An antibody Fv against the ribonuclease P protein component

The starting design is an antibody Fv that sits with loops from both chains against a bacterial ribonuclease P protein component.

Target sequence: MSRSQGKFKINKKDIIRNKNEIKDLFLNGNRFIYSNLTIIYKPDGEPGVGFFASKKLKGAVKRNRVKRILREAYRMNKEVFMGFKVIFYAQSLLDAEEVLKAFQAFKKGVRNGK

Starting design: VH: QVQLVQSGAEVKKPGASVKVSCKASGYTLNSHALSWVRQAPGQGLEWMGVIYPGGYTAYAQKLQGRVTMTTDTSTSTAYMELRSLRSDDTAVYYCARQGGIPFDVWGQGTTVTVSS VL: DIQMTQSPSSLSASVGDRVTITCRASEDILLDLSWYQQKPGKAPKLLIYATDRLHTGVPSRFSGSGSGTDFTLTISSLQPEDFATYYCQQTLSPPTFGQGTKLEIK

Predicted structure:
Amino acid sequence: MSRSQGKFKINKKDIIRNKNEIKDLFLNGNRFIYSNLTIIYKPDGEPGVGFFASKKLKGAVKRNRVKRILREAYRMNKEVFMGFKVIFYAQSLLDAEEVLKAFQAFKKGVRNGK
Amino acid sequence: QVQLVQSGAEVKKPGASVKVSCKASGYTLNSHALSWVRQAPGQGLEWMGVIYPGGYTAYAQKLQGRVTMTTDTSTSTAYMELRSLRSDDTAVYYCARQGGIPFDVWGQGTTVTVSS
Amino acid sequence: DIQMTQSPSSLSASVGDRVTITCRASEDILLDLSWYQQKPGKAPKLLIYATDRLHTGVPSRFSGSGSGTDFTLTISSLQPEDFATYYCQQTLSPPTFGQGTKLEIK
Repeated sequence: MSRSQGKFKINKKDIIRNKNEIKDLFLNGNRFIYSNLTIIYKPDGEPGVGFFASKKLKGAVKRNRVKRILREAYRMNKEVFMGFKVIFYAQSLLDAEEVLKAFQAFKKGVRNGK
Repeated sequence: QVQLVQSGAEVKKPGASVKVSCKASGYTLNSHALSWVRQAPGQGLEWMGVIYPGGYTAYAQKLQGRVTMTTDTSTSTAYMELRSLRSDDTAVYYCARQGGIPFDVWGQGTTVTVSS
Repeated sequence: DIQMTQSPSSLSASVGDRVTITCRASEDILLDLSWYQQKPGKAPKLLIYATDRLHTGVPSRFSGSGSGTDFTLTISSLQPEDFATYYCQQTLSPPTFGQGTKLEIK
């Protein structure tokens, strides 16, 4: 697919790998619950994103699958989360349609509700 | 001071509905999500659902289809309606404010008694 | 849903005692654990959030610790006003509470 023009890529520096940043977001972030997806978010001048799956999803294959679906959805919809650092926490397998519905609900509930 | 003040006690028959109000003061209602939590007599706390700024709701699975949560920002009041009441819905119902600090402000509670 | 199990269900202690209450989650909730105090006829009151962060106005004799699935609330020197029921809560998923620990003063 010809979507390699930068704005649909996740910058490697935007992926939250620092344990203290992850801890801060879990400690101080707001929770947005959509079915079996929790979006943890905090206003920040720098973008940041993390992808997590519950151990309830037995097996690395299922966990990696849901993380990949979340990563792809985020990559194509970064504008939904502009101005926030976010962590996506999945408790079940989610398909792309469910994730996009969650993103639209977040946009409606957090960004448009101001 | 930040406060959540709830409507008064209700006595209902099985099959009826109840609508509990929660009026916010000292902060803007839509600056935080608002959860509803209930507590049956002598029992623990049970989360019922949450309403976010902008009106999106998420409900506990066991209550899905029977509960509706709304807000009216013009009166700074949130509402929880529980339909098709059963005797095991007898409880104290609380609203609780939710943000980065979970459930930091609670309403005083509304007792709902469901008896035949 | 993530199940939260508290231990013990009840305990009796004397003023001045060190009290420990534990909370176990059915799966890893990282640090997303809060503690509440509830006195009879009153709404719950937030004590601790994010495992070990003391909420404003809560006395320093209260402390929290743990991570992952095992968490502890400690009261370092029990006071008469600490007679209450204590609940843990996770908010990583749809919120769930422990069943409560009733603390009685001897």

Binder residues carry H: for the heavy chain or L: for the light chain, and target residues have no prefix. Numbering is sequential along each chain.

The heavy chain's CDR-H2 loop covers the target strand from Arg31 to Tyr34 and reaches Ala105. The light chain lies against helix residues Lys23, Phe26 and Leu27, extends to Tyr89, and forms salt bridges with Arg31 and Lys55. All structures here are predicted, and every binding outcome is computed from them rather than measured. Each round alters the best design so far, called the reference.

1. What happens on changing H:Ile101 to Pro, at a CDR-H3 position with no steady target contact? Result: Predicted binding is stronger, and this design becomes the reference. The proline rests against Leu27, Asn28 and Arg31, and H:Tyr52 gains contact with Gly109, although the backbone hydrogen bond from H:Gly100 to Asn30 is lost. The rigid ring probably shapes the loop to fit the end of the target helix.

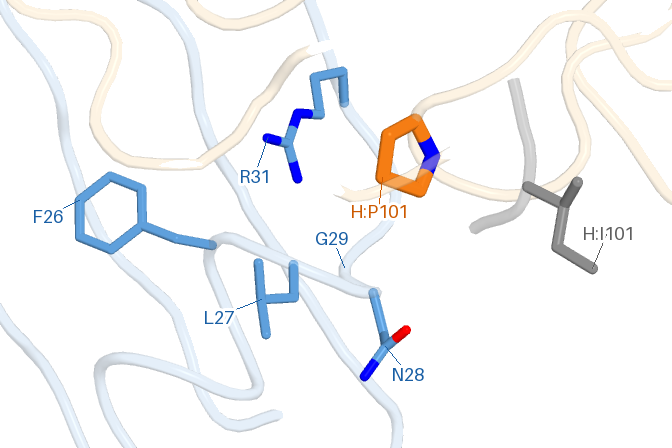
H:Ile101 to Pro, with the old side chain in gray, the new one in orange, and target residues including Leu27, Asn28 and Arg31 in blue. In every panel, a dashed line is a polar contact in that particular model; some don't hold up in repeat predictions, and the text doesn't count them.

2. H:Tyr52 in CDR-H2 touches Phe32 and Gly109 and hydrogen-bonds to the backbone of Arg31 and Ile33. How does H:Tyr52 to Arg fare? Result: It is strongly disfavored by the calculation, so the tyrosine stays. The complex cannot be modelled reliably. Arginine presumably gives up the aromatic fit against Phe32 while bringing positive charge to an already basic surface.

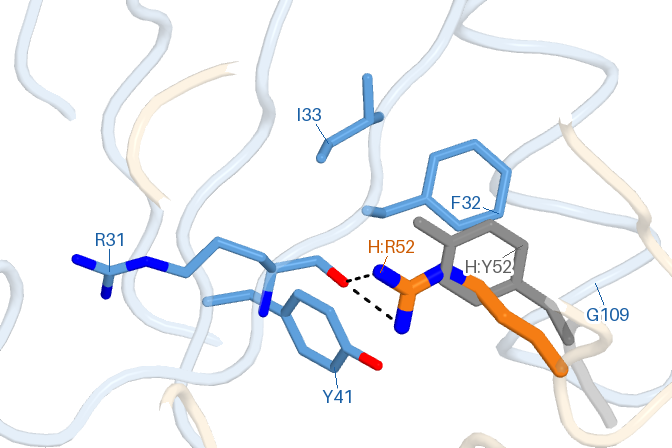
H:Tyr52 to Arg, shown with target Arg31, Phe32, Ile33 and Gly109.

3. In CDR-L1, L:Leu31 contacts Lys23 and Leu27, and L:Asp32 forms a salt bridge with Arg31. What follows from L:Leu31 to Ala together with L:Asp32 to Lys? Result: Predicted affinity is far lower, and neither change is kept. No trustworthy placement of the binder emerges. Reversing the charge opposite Arg31 is a likely cause, but the smaller side chain at L:31 may also contribute.

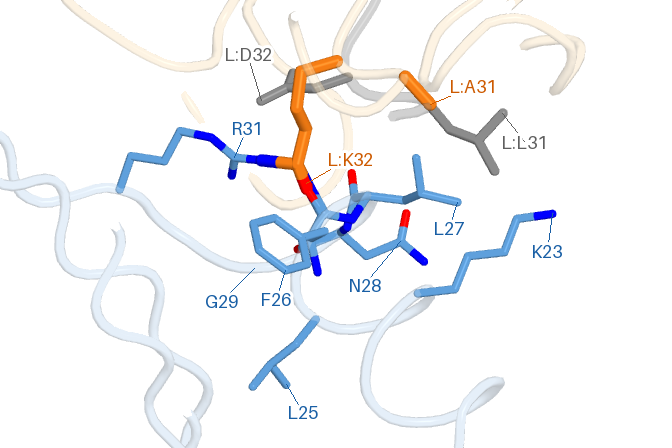
L:Leu31 to Ala and L:Asp32 to Lys, with target Lys23, Leu27 and Arg31.

4. H:Pro53 in CDR-H2 touches Gly113, while L:Leu92 in CDR-L3 lies against Phe26 and Tyr89 and bonds through its backbone to Thr38. What do H:Pro53 to Ser and L:Leu92 to Phe do? Result: The pair ranks lower and is dropped. Both positions keep their partners, but contacts elsewhere disappear, including the salt bridge from L:Asp28 to Lys55 and the contact of H:Pro101 with Arg31. A bulkier ring or a looser loop may shift the fit.

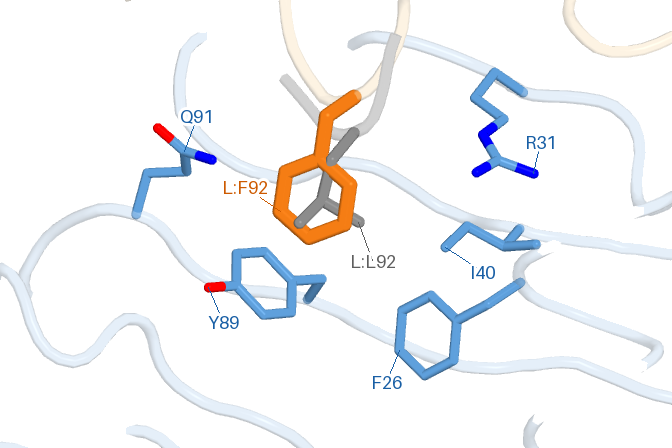
L:Leu92 to Phe, with target Phe26, Tyr89 and Gln91.

5. H:Gly100 in CDR-H3 only grazes the stretch from Asn28 to Arg31. What is the effect of H:Gly100 to Phe? Result: The change is expected to reduce affinity, and the reference stands. Phenylalanine meets Leu27 and Asn28 and makes a backbone hydrogen bond to Asn30, but neighboring H:Pro101 loses Arg31. The new ring may crowd a patch that the proline already occupies.

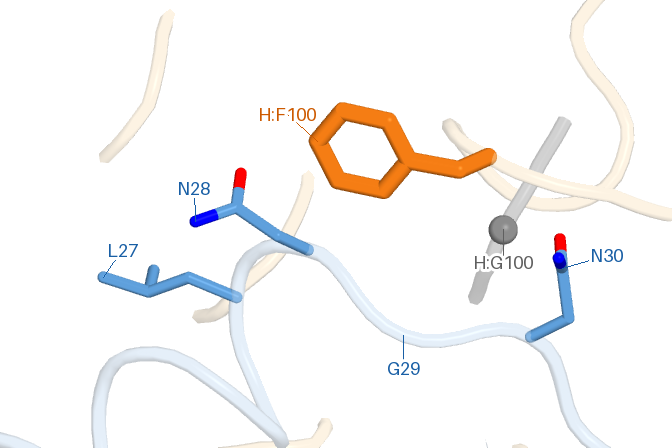
H:Gly100 to Phe, with target Leu27 through Asn30.

6. H:Gly54 in CDR-H2 shares a backbone hydrogen bond with Gly109. L:Glu27 in CDR-L1 hydrogen-bonds to Ser54 and Tyr89 and touches Lys56. How do H:Gly54 to Leu and L:Glu27 to His fare? Result: The pair is favored by the calculation, and both enter the reference. Leucine keeps the backbone bond and lies along Lys108 through Arg111. Histidine retains only the Lys56 contact, and L:Asp28 loses its salt bridge. The added packing plausibly outweighs the lost polar contacts, though neither change is tested alone.

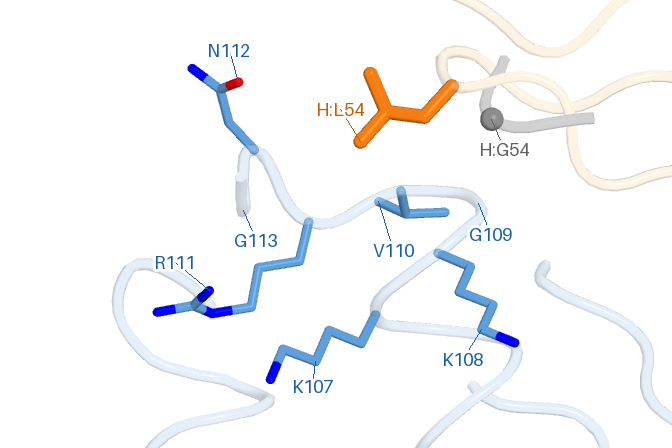
H:Gly54 to Leu, with target Lys107 through Gly113.

7. L:Asp28 in CDR-L1 now just brushes Tyr89, and L:Arg53 in CDR-L2 skims Leu27 and Asn28. What comes of L:Asp28 to Thr with L:Arg53 to His? Result: Predicted binding is weaker, so both are set aside. Threonine makes only faint contact with Ser54 and Tyr89. Histidine settles against Leu27, while L:Leu31 loses it. That exchange, or removing an acidic group near target lysines, could account for the decline.

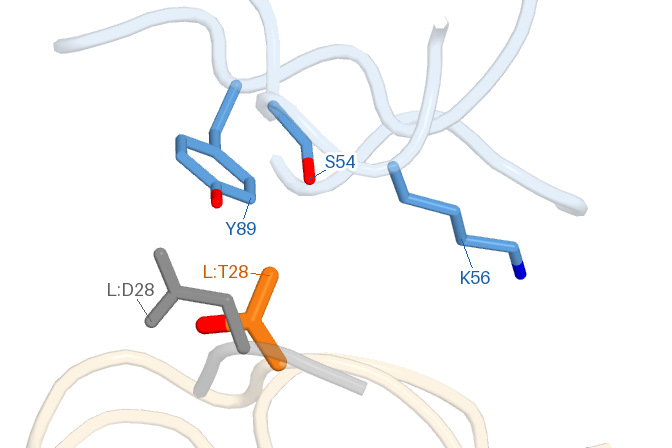
L:Asp28 to Thr, with target Ser54, Lys56 and Tyr89.

8. H:Gly55 in CDR-H2 has no lasting contact with the target. What does H:Gly55 to Ser do? Result: The design ranks lower, and glycine is retained. Serine finds no partner either. Elsewhere, H:Tyr52 loses Gly109, and L:Leu92 trades a hydrogen bond to Gln91 for contact with Phe26. The effect seems indirect, perhaps because glycine permits a backbone turn that serine strains.

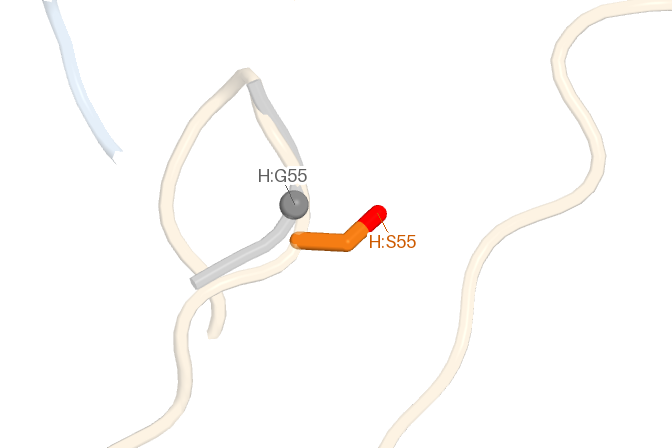
H:Gly55 to Ser, with no target residue near enough to be drawn.

9. H:Gly99 in CDR-H3 has no steady partner, and L:Leu31 rests on Leu27. What happens with H:Gly99 to Asn and L:Leu31 to Ile? Result: Predicted affinity is higher, and both changes are carried forward. Asparagine lightly touches Asn30, isoleucine keeps Leu27, and L:Arg53 closes in on Leu27 too. A snugger fit around that leucine may help, but the differences are small and cannot be assigned to either change.

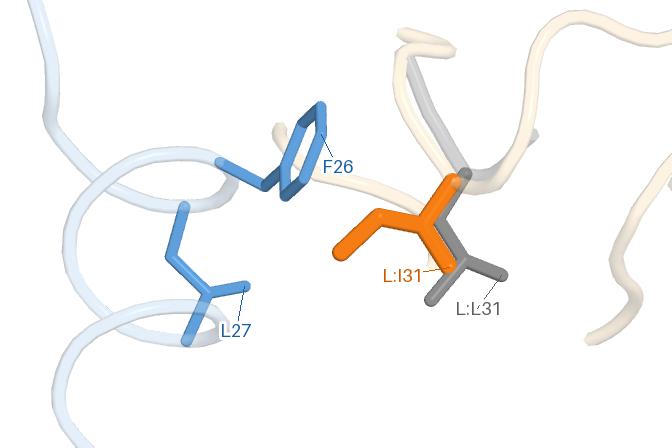
L:Leu31 to Ile, with target Phe26 and Leu27.

10. H:Pro101 sits against Leu27, Asn28 and Arg31, while L:Ser93 in CDR-L3 grazes Ile33, Thr38 and Gln91. How does the design respond to H:Pro101 to Ser plus L:Ser93 to Ile? Result: Predicted binding is much weaker, leaving the reference as it is. Isoleucine gains packing with Tyr89 and Gln91, but serine only skims Leu27, Gly29 and Arg31. Losing the proline's fit is a reasonable explanation given round 1, although the isoleucine may share the blame.

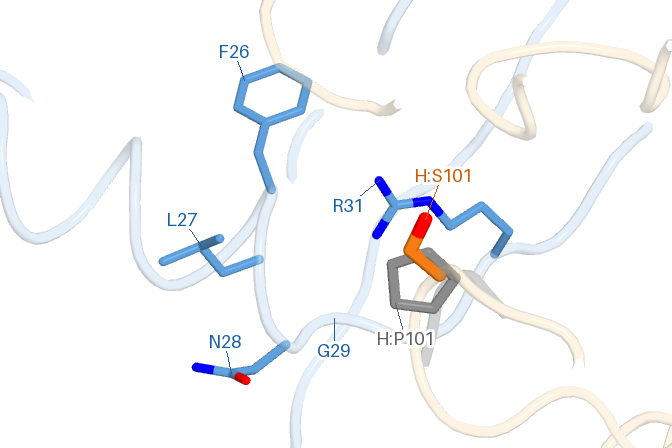
H:Pro101 to Ser, with target Leu27, Asn28, Gly29 and Arg31.

11. H:Leu54 lies along Lys108 through Asn112, and H:Pro101 still meets Leu27, Asn28 and Arg31. What follows from H:Leu54 to Arg and H:Pro101 to Lys? Result: The pair ranks far lower and is discarded. Arginine keeps the backbone bond to Gly109 but loses Lys108 and Arg111, and lysine holds no steady contact. Lost packing and repulsion from the basic target probably both contribute.

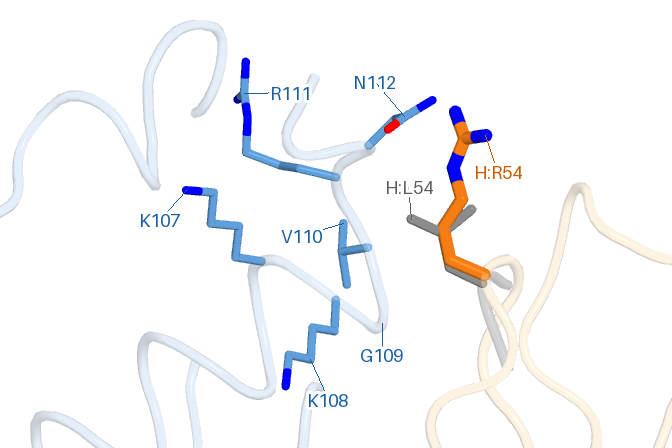
H:Leu54 to Arg, with target Lys107 through Asn112.

12. H:Tyr56 in CDR-H2 contacts Phe32, Tyr34 and Ala105, and framework residue L:Tyr49 brushes Leu27 and Asn28. What do H:Tyr56 to Asn and L:Tyr49 to Trp bring? Result: They are disfavored by the calculation and are not kept. Tryptophan leans on Leu27, but asparagine scarcely reaches Phe32, Ala105 and Gly109. The small polar side chain probably leaves an aromatic patch poorly covered.

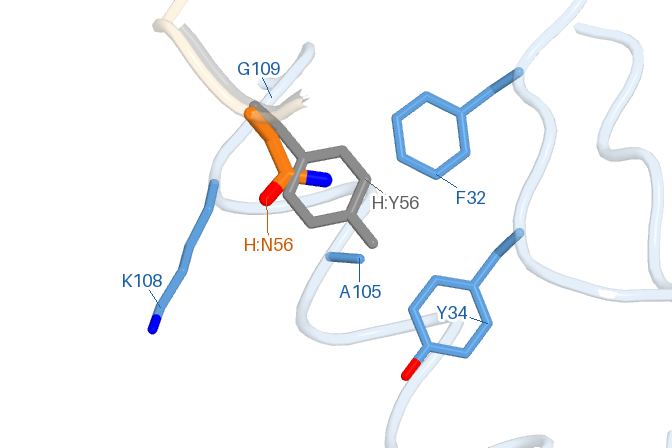
H:Tyr56 to Asn, with target Phe32, Tyr34 and Ala105.

13. L:Pro94 in CDR-L3 rests against Ile33. What is the effect of L:Pro94 to Ile? Result: This change is expected to enhance affinity, and it joins the reference. Isoleucine makes only glancing contact with Ile33, so the contacts do not explain the gain.

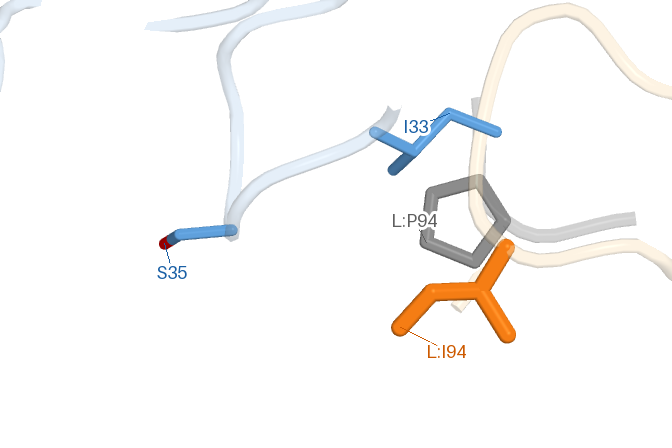
L:Pro94 to Ile, with target Ile33 and Ser35.

14. L:Asp32 pairs with Arg31, and L:Ser93 lightly touches Ile33, Thr38 and Gln91. How do L:Asp32 to Trp and L:Ser93 to Glu fare? Result: Predicted affinity is much lower, and the reference stands. The modelled complex is too uncertain to show new contacts. As in round 3, the acidic partner of Arg31 is removed, which suggests that the salt bridge matters, though both rounds include another change.

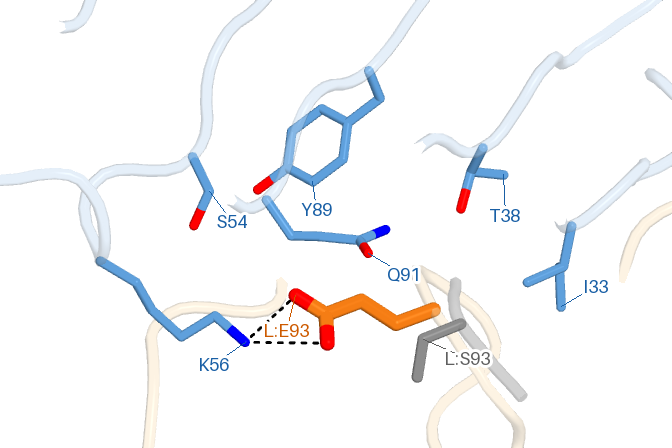
L:Ser93 to Glu, with target Ile33, Thr38, Tyr89 and Gln91.

15. H:Tyr56 now lies against Phe32, Ala105, Lys108 and Gly109. What happens with H:Tyr56 to Phe? Result: Predicted binding is about the same, and the reference keeps tyrosine. Phenylalanine covers Phe32, Tyr34, Ala105 and Lys108. Together with round 12, this suggests that the ring does the work and the hydroxyl adds little.

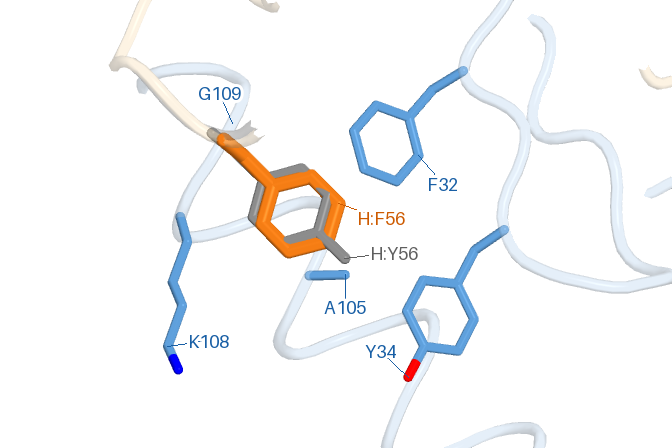
H:Tyr56 to Phe, with target Phe32, Tyr34, Ala105 and Lys108.

16. H:Tyr52 touches Phe32 and Gly109 and hydrogen-bonds to the Ile33 backbone. L:Leu92 meets Tyr89 and bonds through its backbone to Thr38. What comes of H:Tyr52 to Pro with L:Leu92 to Val? Result: The design ranks far lower, and neither change is adopted. The binder cannot be placed with confidence. Losing the tyrosine's ring and hydroxyl is a likely cause, in line with round 2, though the shorter valine may add to it.

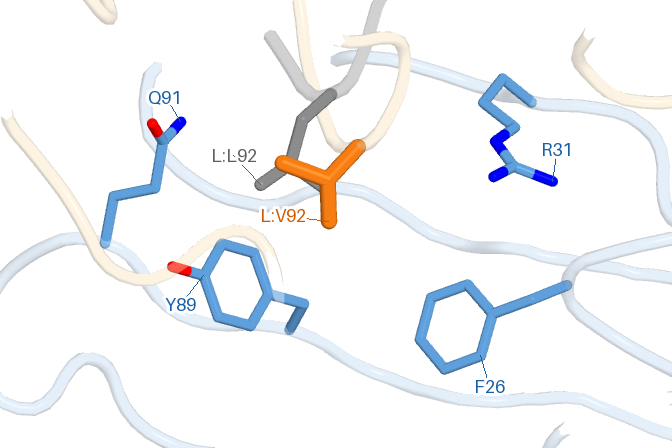
L:Leu92 to Val, with target Phe26, Tyr89 and Gln91.

The best design overall is the reference from round 13, whose predicted binding is far stronger than that of the starting design. It carries H:Gly54 to Leu, H:Gly99 to Asn, H:Ile101 to Pro, L:Glu27 to His, L:Leu31 to Ile and L:Pro94 to Ile.

Final design: VH: QVQLVQSGAEVKKPGASVKVSCKASGYTLNSHALSWVRQAPGQGLEWMGVIYPLGYTAYAQKLQGRVTMTTDTSTSTAYMELRSLRSDDTAVYYCARQNGPPFDVWGQGTTVTVSS VL: DIQMTQSPSSLSASVGDRVTITCRASHDILIDLSWYQQKPGKAPKLLIYATDRLHTGVPSRFSGSGSGTDFTLTISSLQPEDFATYYCQQTLSIPTFGQGTKLEIK

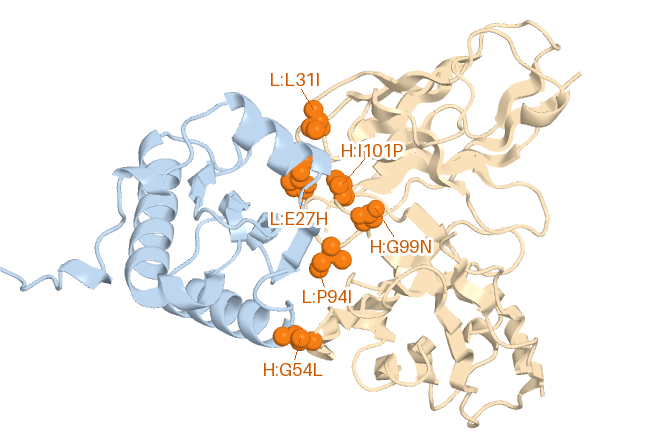
The whole final complex, with the target in pale blue, the binder in pale orange, and side chains that differ from the start as orange spheres.

Against this target, the predictions favor a binder that covers exposed nonpolar patches and offers Arg31 an acidic partner. Around Phe32, that means tyrosine at H:52, which both packs and hydrogen-bonds to the strand backbone, and an aromatic ring at H:56, either tyrosine or phenylalanine. Around Leu27 and Arg31, they favor proline at H:101 and designs that keep aspartate at L:32 and a branched nonpolar residue at L:31. Leucine appears to suit both H:54, along Lys108 to Arg111, and L:92, beside Tyr89. The evidence for H:54, L:31, L:32 and L:92 comes only from paired changes, as does that for L:His27 and H:Asn99. Isoleucine at L:94 is favored on its own, for no evident contact reason.

The predictions argue against placing new positive charges at the interface with this basic target, and against phenylalanine at H:100 or serine at H:55, where glycine ranks higher. They also caution against judging a change by its own new contacts, since a larger side chain can touch more of the target while the design as a whole ranks lower.